Mutations in a minibinder against a Clostridioides difficile tetratricopeptide repeat protein

The starting design is a 78-residue minibinder that lays its second and third helices against a tetratricopeptide repeat protein from Clostridioides difficile. All structures and mutational effects here come from computation, with nothing measured experimentally.

Target sequence: MEIDDKNPLAYYTQSYIYIELQRYDEALKSIDKYLEYLDKNNEAYKIDASDAYNLRGVIFMSKSEFNKARESYNKALELNPDNEYAKTNLNDIKGL

Starting design: PSRTERIYERVLEAAAGVDVSPEEREALRLAVENILEAMEEDPPLGSPTEEEIIDIILGFLRSLVRRRARRERARRRR

The two are predicted to dock like this:
Amino acid sequence: MEIDDKNPLAYYTQSYIYIELQRYDEALKSIDKYLEYLDKNNEAYKIDASDAYNLRGVIFMSKSEFNKARESYNKALELNPDNEYAKTNLNDIKGL
Amino acid sequence: PSRTERIYERVLEAAAGVDVSPEEREALRLAVENILEAMEEDPPLGSPTEEEIIDIILGFLRSLVRRRARRERARRRR
Repeated sequence: MEIDDKNPLAYYTQSYIYIELQRYDEALKSIDKYLEYLDKNNEAYKIDASDAYNLRGVIFMSKSEFNKARESYNKALELNPDNEYAKTNLNDIKGL
Repeated sequence: PSRTERIYERVLEAAAGVDVSPEEREALRLAVENILEAMEEDPPLGSPTEEEIIDIILGFLRSLVRRRARRERARRRR
């Protein structure tokens, strides 16, 4: 089912709900669509993309794909060093 | 009303104190509709109840408010 590309926030919302429903493949598709439709020229891009990569990391963590989770959390921090969720999540993956 | 509309209305009633923008409302409606449609076409074992879906959505709305505050705070930093 396709969400209108005029409202990319719907993909973020959908991904969040799919994570809570443990539908991780659907969640991953949704968050990747969100990232695809984000406007890189928007002032909020770095914050929004950082939040999306954090959620992407949570999805990979839930799938036990720890290297991909770490890559996603690191990308979130590269975009926004103040992303406290990504900091916490990266620390929690310590001891792979 | 449809199941999507019923769930959406219950969420808005429960979240009366939450400032949800028109864009956020539309995103929520579309996401709920797509998820429910997908579940009806291929329902998983242990499908969530309506109450469970509503609880998840209410938690998400509160996180949207926190996300908006973080974006505003980041814009004010120099």

Binder helix 2 runs along a largely nonpolar stretch of the target that includes Leu9, Ala10, Ile17 and Tyr18. Helix 3 sets Phe60 against the target's Tyr12, Thr13 and Tyr16, then pairs arginines with its Asp48, Asp51 and Asp82. Each candidate is made from and compared with the reference, the best binder so far.

Mutating isoleucine 35 to glutamate is predicted to weaken binding. On helix 2, the isoleucine rests against the target's Gln14, Ile17 and Tyr18, whereas the mutant cannot be placed reliably. Burying a charge on that surface is probably costly.

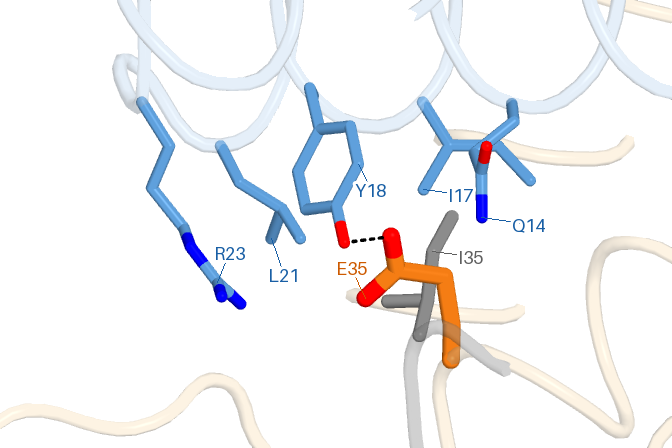
Isoleucine 35 to glutamate, with the old side chain gray, the new one orange and target residues, including Gln14, Ile17 and Tyr18, blue. Throughout, dashed lines are the polar contacts of just the one model drawn; the text follows the consensus of the predictions, so the two can differ.

Isoleucine 56 to leucine, on helix 3, leaves predicted affinity about the same. Leucine keeps the target's Glu20 and Leu21 but loses Ile17, a contact that seems dispensable here. The reference stays.

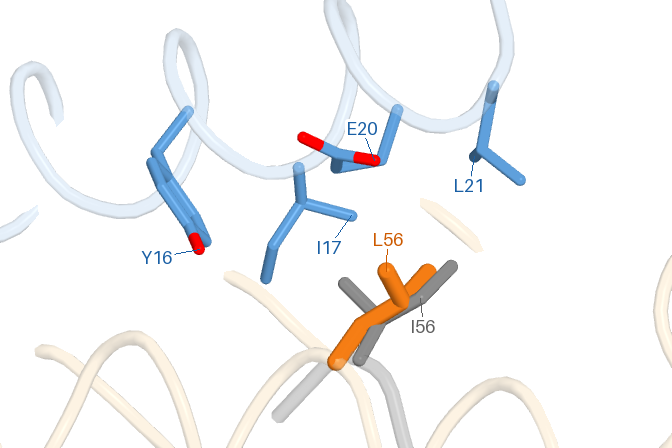
Isoleucine 56 to leucine, beside target Ile17, Glu20 and Leu21.

With alanine 27 changed to glutamate, the candidate underperforms in silico. The alanine sits on helix 2 against the target's Leu9 and Ala10, and glutamate yields no dependable model of the complex. A carboxylate likely suits these nonpolar neighbors poorly.

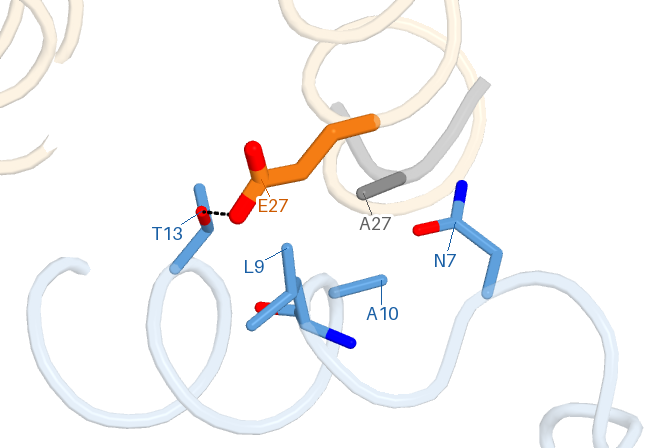
Alanine 27 to glutamate, beside target Leu9 and Ala10.

The candidate carrying alanine 31 to isoleucine is predicted to bind more weakly. Alanine fits against the target's Thr13 and Gln14, but with isoleucine the binder's placement becomes uncertain. There may be too little room for a branched side chain.

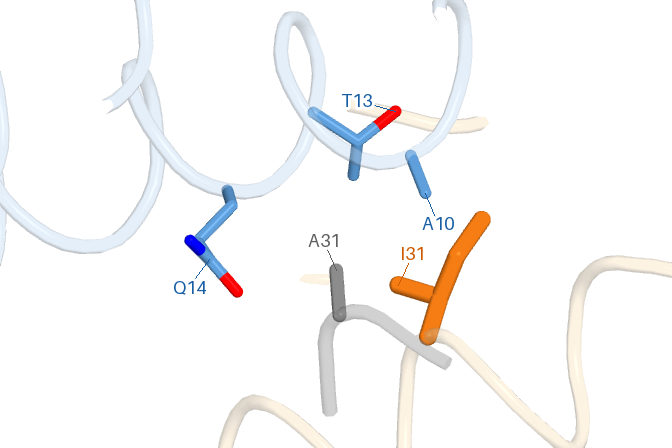
Alanine 31 to isoleucine, near target Thr13 and Gln14.

Glutamate 24 to methionine is predicted to be harmless, without a gain, and is not kept. Glutamate touches the target's Leu9, while methionine finds no lasting partner, suggesting that this helix 2 position contributes little.

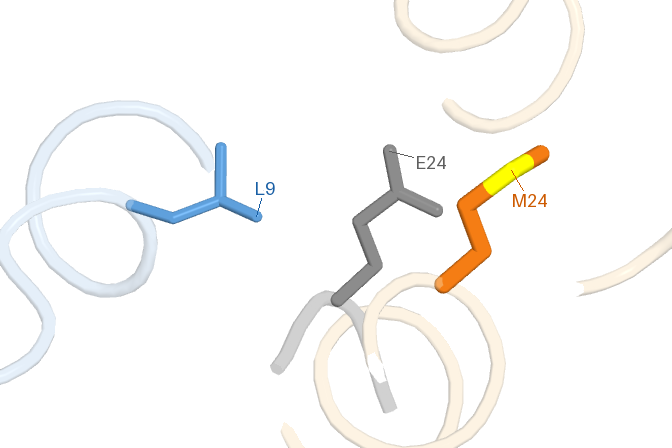
Glutamate 24 to methionine, near target Leu9.

Asparagine 34 to isoleucine is predicted to strengthen binding greatly. Asparagine reaches only the target's Met1, while isoleucine also meets Gln14, Ile17 and Tyr18, plausibly covering a hydrophobic patch that the polar amide serves poorly. Elsewhere on helix 2, Leu30 gains target Met1 and Ile3, and Glu23 gains target Leu9, although binder Ile35, Pro48 and Ile56 lose some packing. This candidate becomes the reference.

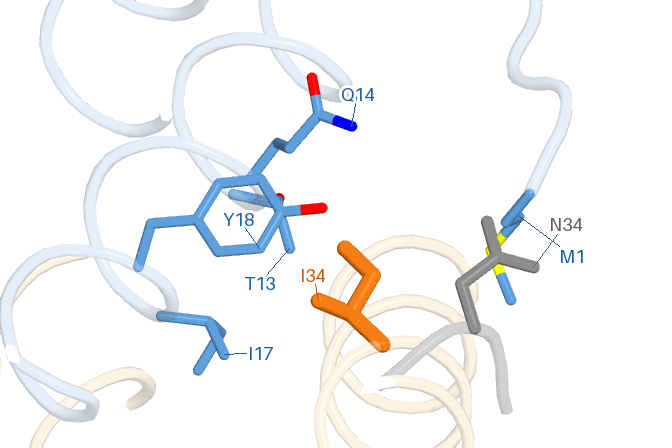
Asparagine 34 to isoleucine, with the old binder overlaid on the new pose, among target Met1, Gln14, Ile17 and Tyr18.

Changing arginine 75 to histidine makes little difference in silico. Late in helix 3, a salt bridge to the target's Glu43 gives way to a hydrogen bond and packing with the same residue, apparently an even trade. Arginine stays.

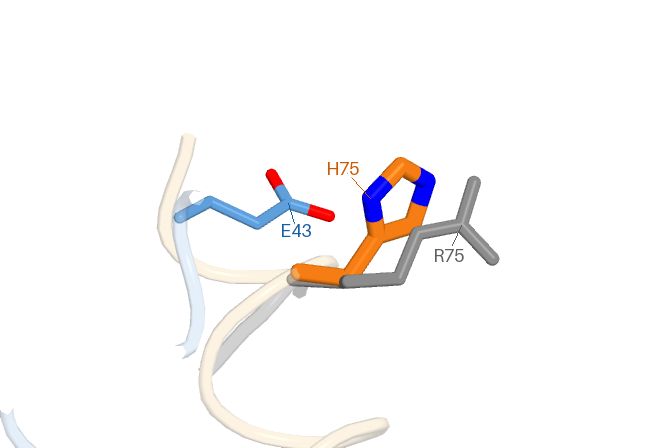
Arginine 75 to histidine, beside target Glu43.

With alanine 27 to leucine and phenylalanine 60 to histidine together, predicted affinity is higher. Leucine covers the target's Leu9 and Ala10, where the reference's alanine reaches only Leu9. Histidine preserves the packing against target Tyr12, Thr13 and Tyr16 and the backbone hydrogen bond with Tyr16, and its polar ring adds a hydrogen bond to Thr13. Binder Glu23 trades contact with target Leu9 for a hydrogen bond to target Asn7. Either mutation could be responsible, and both enter the reference.

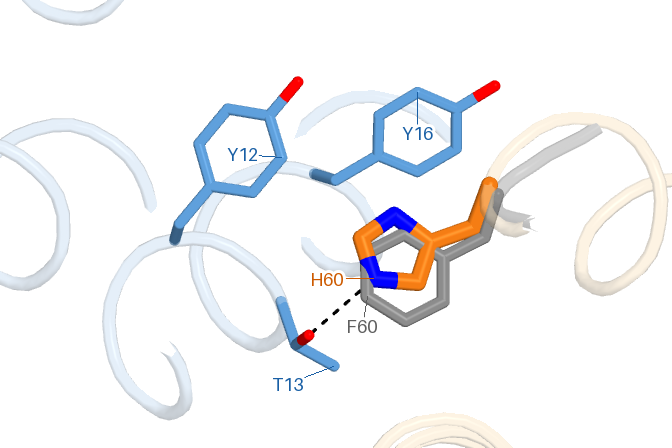
Phenylalanine 60 to histidine, against target Tyr12, Thr13 and Tyr16.

Leucine 27 to valine with histidine 60 to tryptophan is predicted to weaken binding sharply. The shorter valine loses the target's Ala10. Tryptophan keeps the hydrogen bonds but loses target Tyr12, and helix 2 gives up contacts with target Ile3 and Asn7. The larger ring may unsettle the fit, though its effect cannot be separated from valine's.

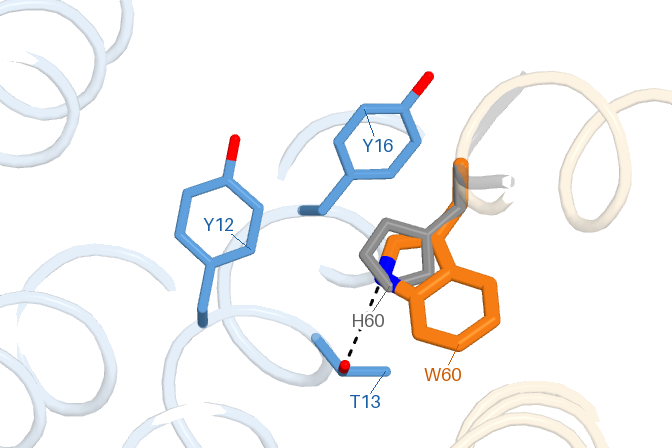
Histidine 60 to tryptophan, against target Tyr12, Thr13 and Tyr16.

Leucine 27 to phenylalanine lowers predicted affinity. The ring retains the target's Leu9 and Ala10 and adds Asn7, but binder Leu30, Ile34 and Leu64 lose target Ile3, Tyr18 and Tyr12, respectively. Extra bulk here seems to cost packing elsewhere.

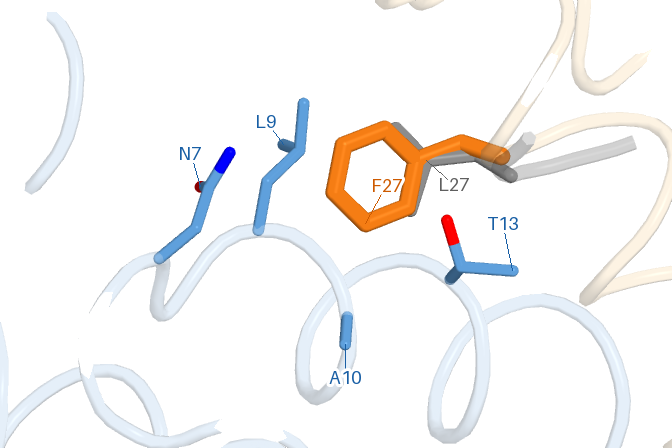
Leucine 27 to phenylalanine, near target Asn7, Leu9 and Ala10.

Pairing leucine 30 to tryptophan with arginine 71 to lysine is predicted to be harmful. Tryptophan exchanges the target's Ala10 for Thr13, while lysine preserves the salt bridge to target Asp48. Binder Ile34 and Glu37 lose target Met1, and the hydrogen bond to target Asn7 disappears. Crowding near the target's amino terminus is possible, but neither mutation is tested alone.

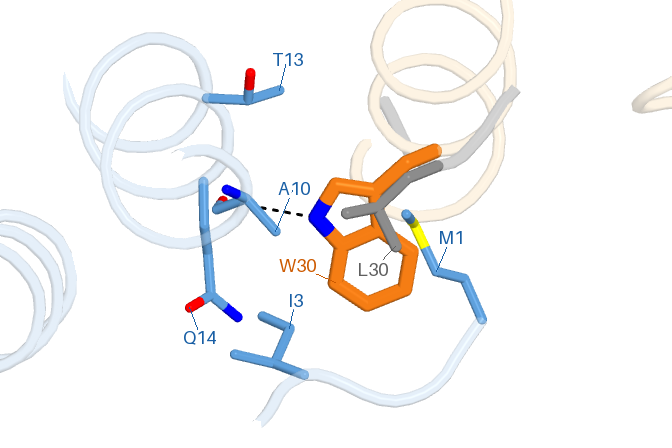
Leucine 30 to tryptophan, among target Met1, Ile3, Ala10 and Thr13.

Alanine 31 to glycine plus glutamate 37 to aspartate performs much like the reference in silico and is not kept. Glycine only grazes the target's Ile17, and aspartate draws back from its Met1, which binder Glu33 picks up. Position 31 appears to tolerate shrinking better than growing.

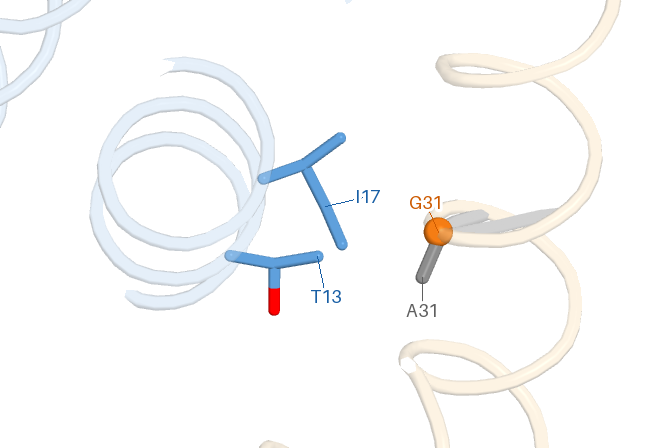
Alanine 31 to glycine, near target Thr13 and Ile17.

Proline 48 to tyrosine has little effect on predicted affinity. From its loop, proline just brushes the target's Leu21, while tyrosine settles against it. The added contact brings no evident benefit, so proline remains.

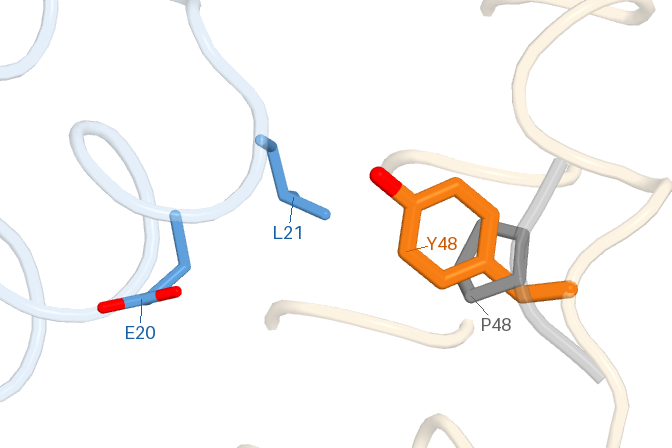
Proline 48 to tyrosine, beside target Glu20 and Leu21.

Glutamate 37 to alanine is predicted to be neutral. Contact with the target's Met1 nearly vanishes at this position, suggesting that the long side chain is unnecessary. The reference is unchanged.

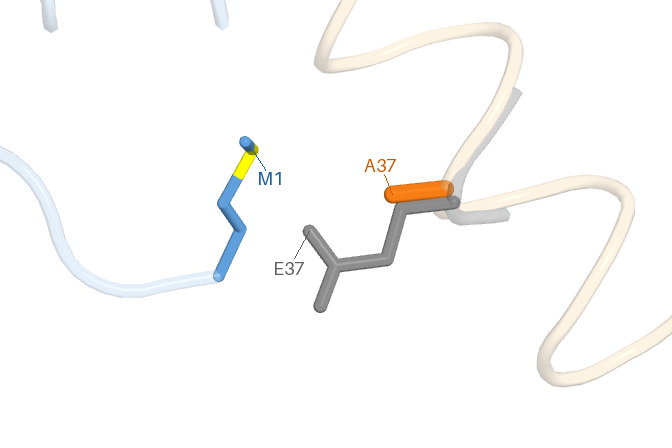
Glutamate 37 to alanine, near target Met1.

The candidate combining arginine 66 to proline and arginine 75 to alanine underperforms in silico. Proline loses a hydrogen bond to the target's Tyr85, while position 75 hardly reaches target Glu43 either way. Helix 3 also loses links to target Tyr12 and Asp82. Proline lacks the backbone amide hydrogen that a helix uses, so distortion is a reasonable but unproven explanation.

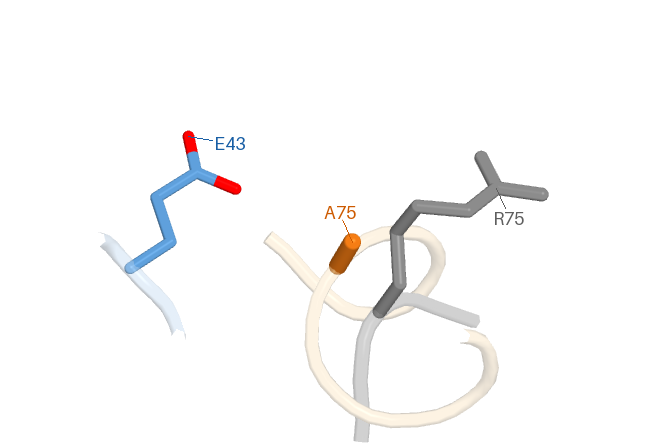
Arginine 75 to alanine, near target Glu43.

Leucine 30 to phenylalanine with isoleucine 35 to phenylalanine leaves predicted binding level. Both rings keep the earlier contacts, adding the target's Thr13 and Leu21, respectively, but other binder residues lose target Met1 and Asn7. Gains and losses may cancel, and neither mutation is retained.

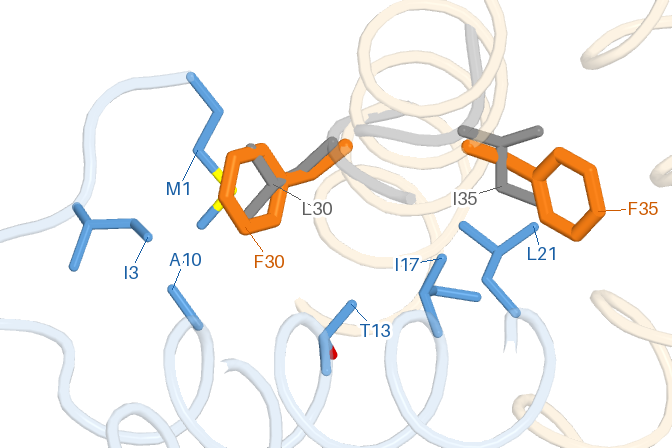
Leucine 30 and isoleucine 35 to phenylalanine, among target Met1, Thr13, Ile17 and Leu21.

Arginine 71 to histidine together with arginine 77 to histidine is predicted to be harmless. At position 71 a hydrogen bond replaces the salt bridge to the target's Asp48, and position 77 lets go of target Asp82. These particular charge pairs seem expendable, but the reference stays.

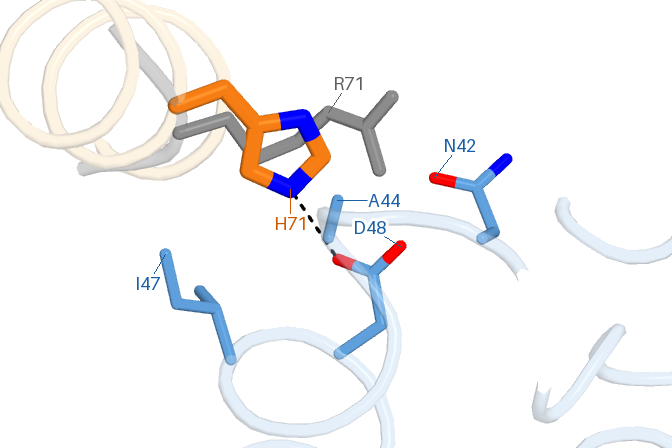
Arginine 71 to histidine, beside target Ala44, Ile47 and Asp48.

With glutamate 33 to phenylalanine and glutamate 37 to methionine, predicted affinity hardly moves. Packing against the target's Met1 passes from position 37 to position 33, and binder Glu41 loses its salt bridge to target Arg23. The extra hydrophobicity appears to buy nothing and is not carried forward.

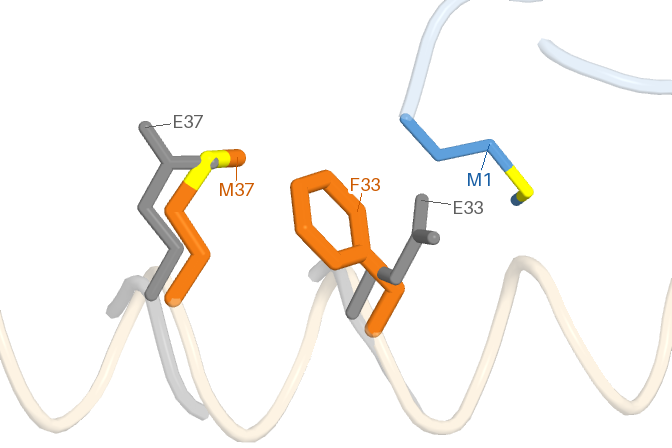
Glutamate 33 to phenylalanine and glutamate 37 to methionine, around target Met1.

The candidate with arginine 66 to aspartate is predicted to bind more tightly. Both side chains hydrogen-bond to the target's Tyr85. Binder Arg71 gains target Ile47, while helix 3 loses some contacts with target Tyr12 and Tyr16, so the contacts do not readily explain the gain. An acid might ease repulsion within this arginine-rich helix. The mutation joins the reference.

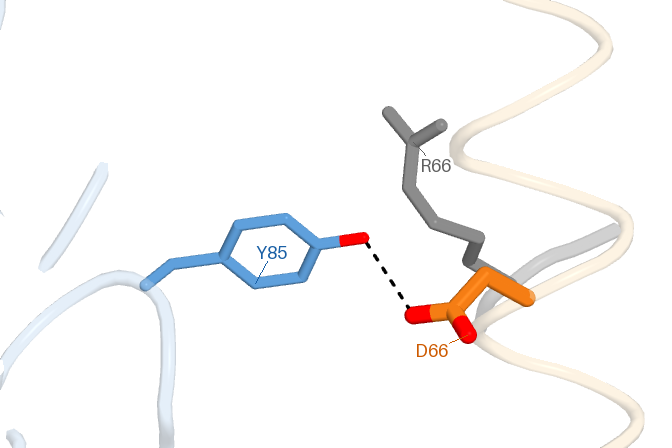
Arginine 66 to aspartate, beside target Tyr85.

That candidate is the best overall and is predicted to bind far more tightly than the start. It carries alanine 27 to leucine, asparagine 34 to isoleucine, phenylalanine 60 to histidine and arginine 66 to aspartate.

Final design: PSRTERIYERVLEAAAGVDVSPEERELLRLAVEIILEAMEEDPPLGSPTEEEIIDIILGHLRSLVDRRARRERARRRR

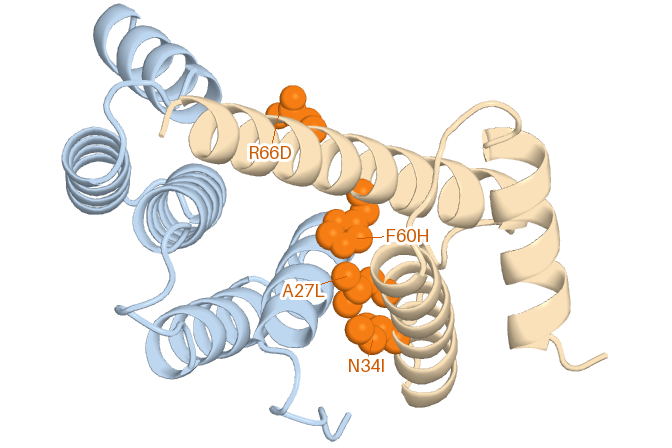
The final complex, with the target pale blue, the binder pale orange and side chains that differ from the start as orange spheres.

Against this target, the predictions favor a closely fitted nonpolar face on binder helix 2. Isoleucine at 34 has the clearest support, spanning the target's Met1, Gln14, Ile17 and Tyr18, alongside leucine at binder positions 27 and 30, a small residue at 31 and a hydrophobic one at 35. On helix 3, they favor histidine at 60, supported only together with Leu27, and aspartate at 66, while Arg67, Arg70 and Arg71 meet the target's acidic Asp48 and Asp51. They disfavor glutamate at binder positions 27 and 35, phenylalanine at 27 and isoleucine at 31. Tryptophan at 30 or 60 and proline at 66 are also suspect, though each appears only beside another mutation.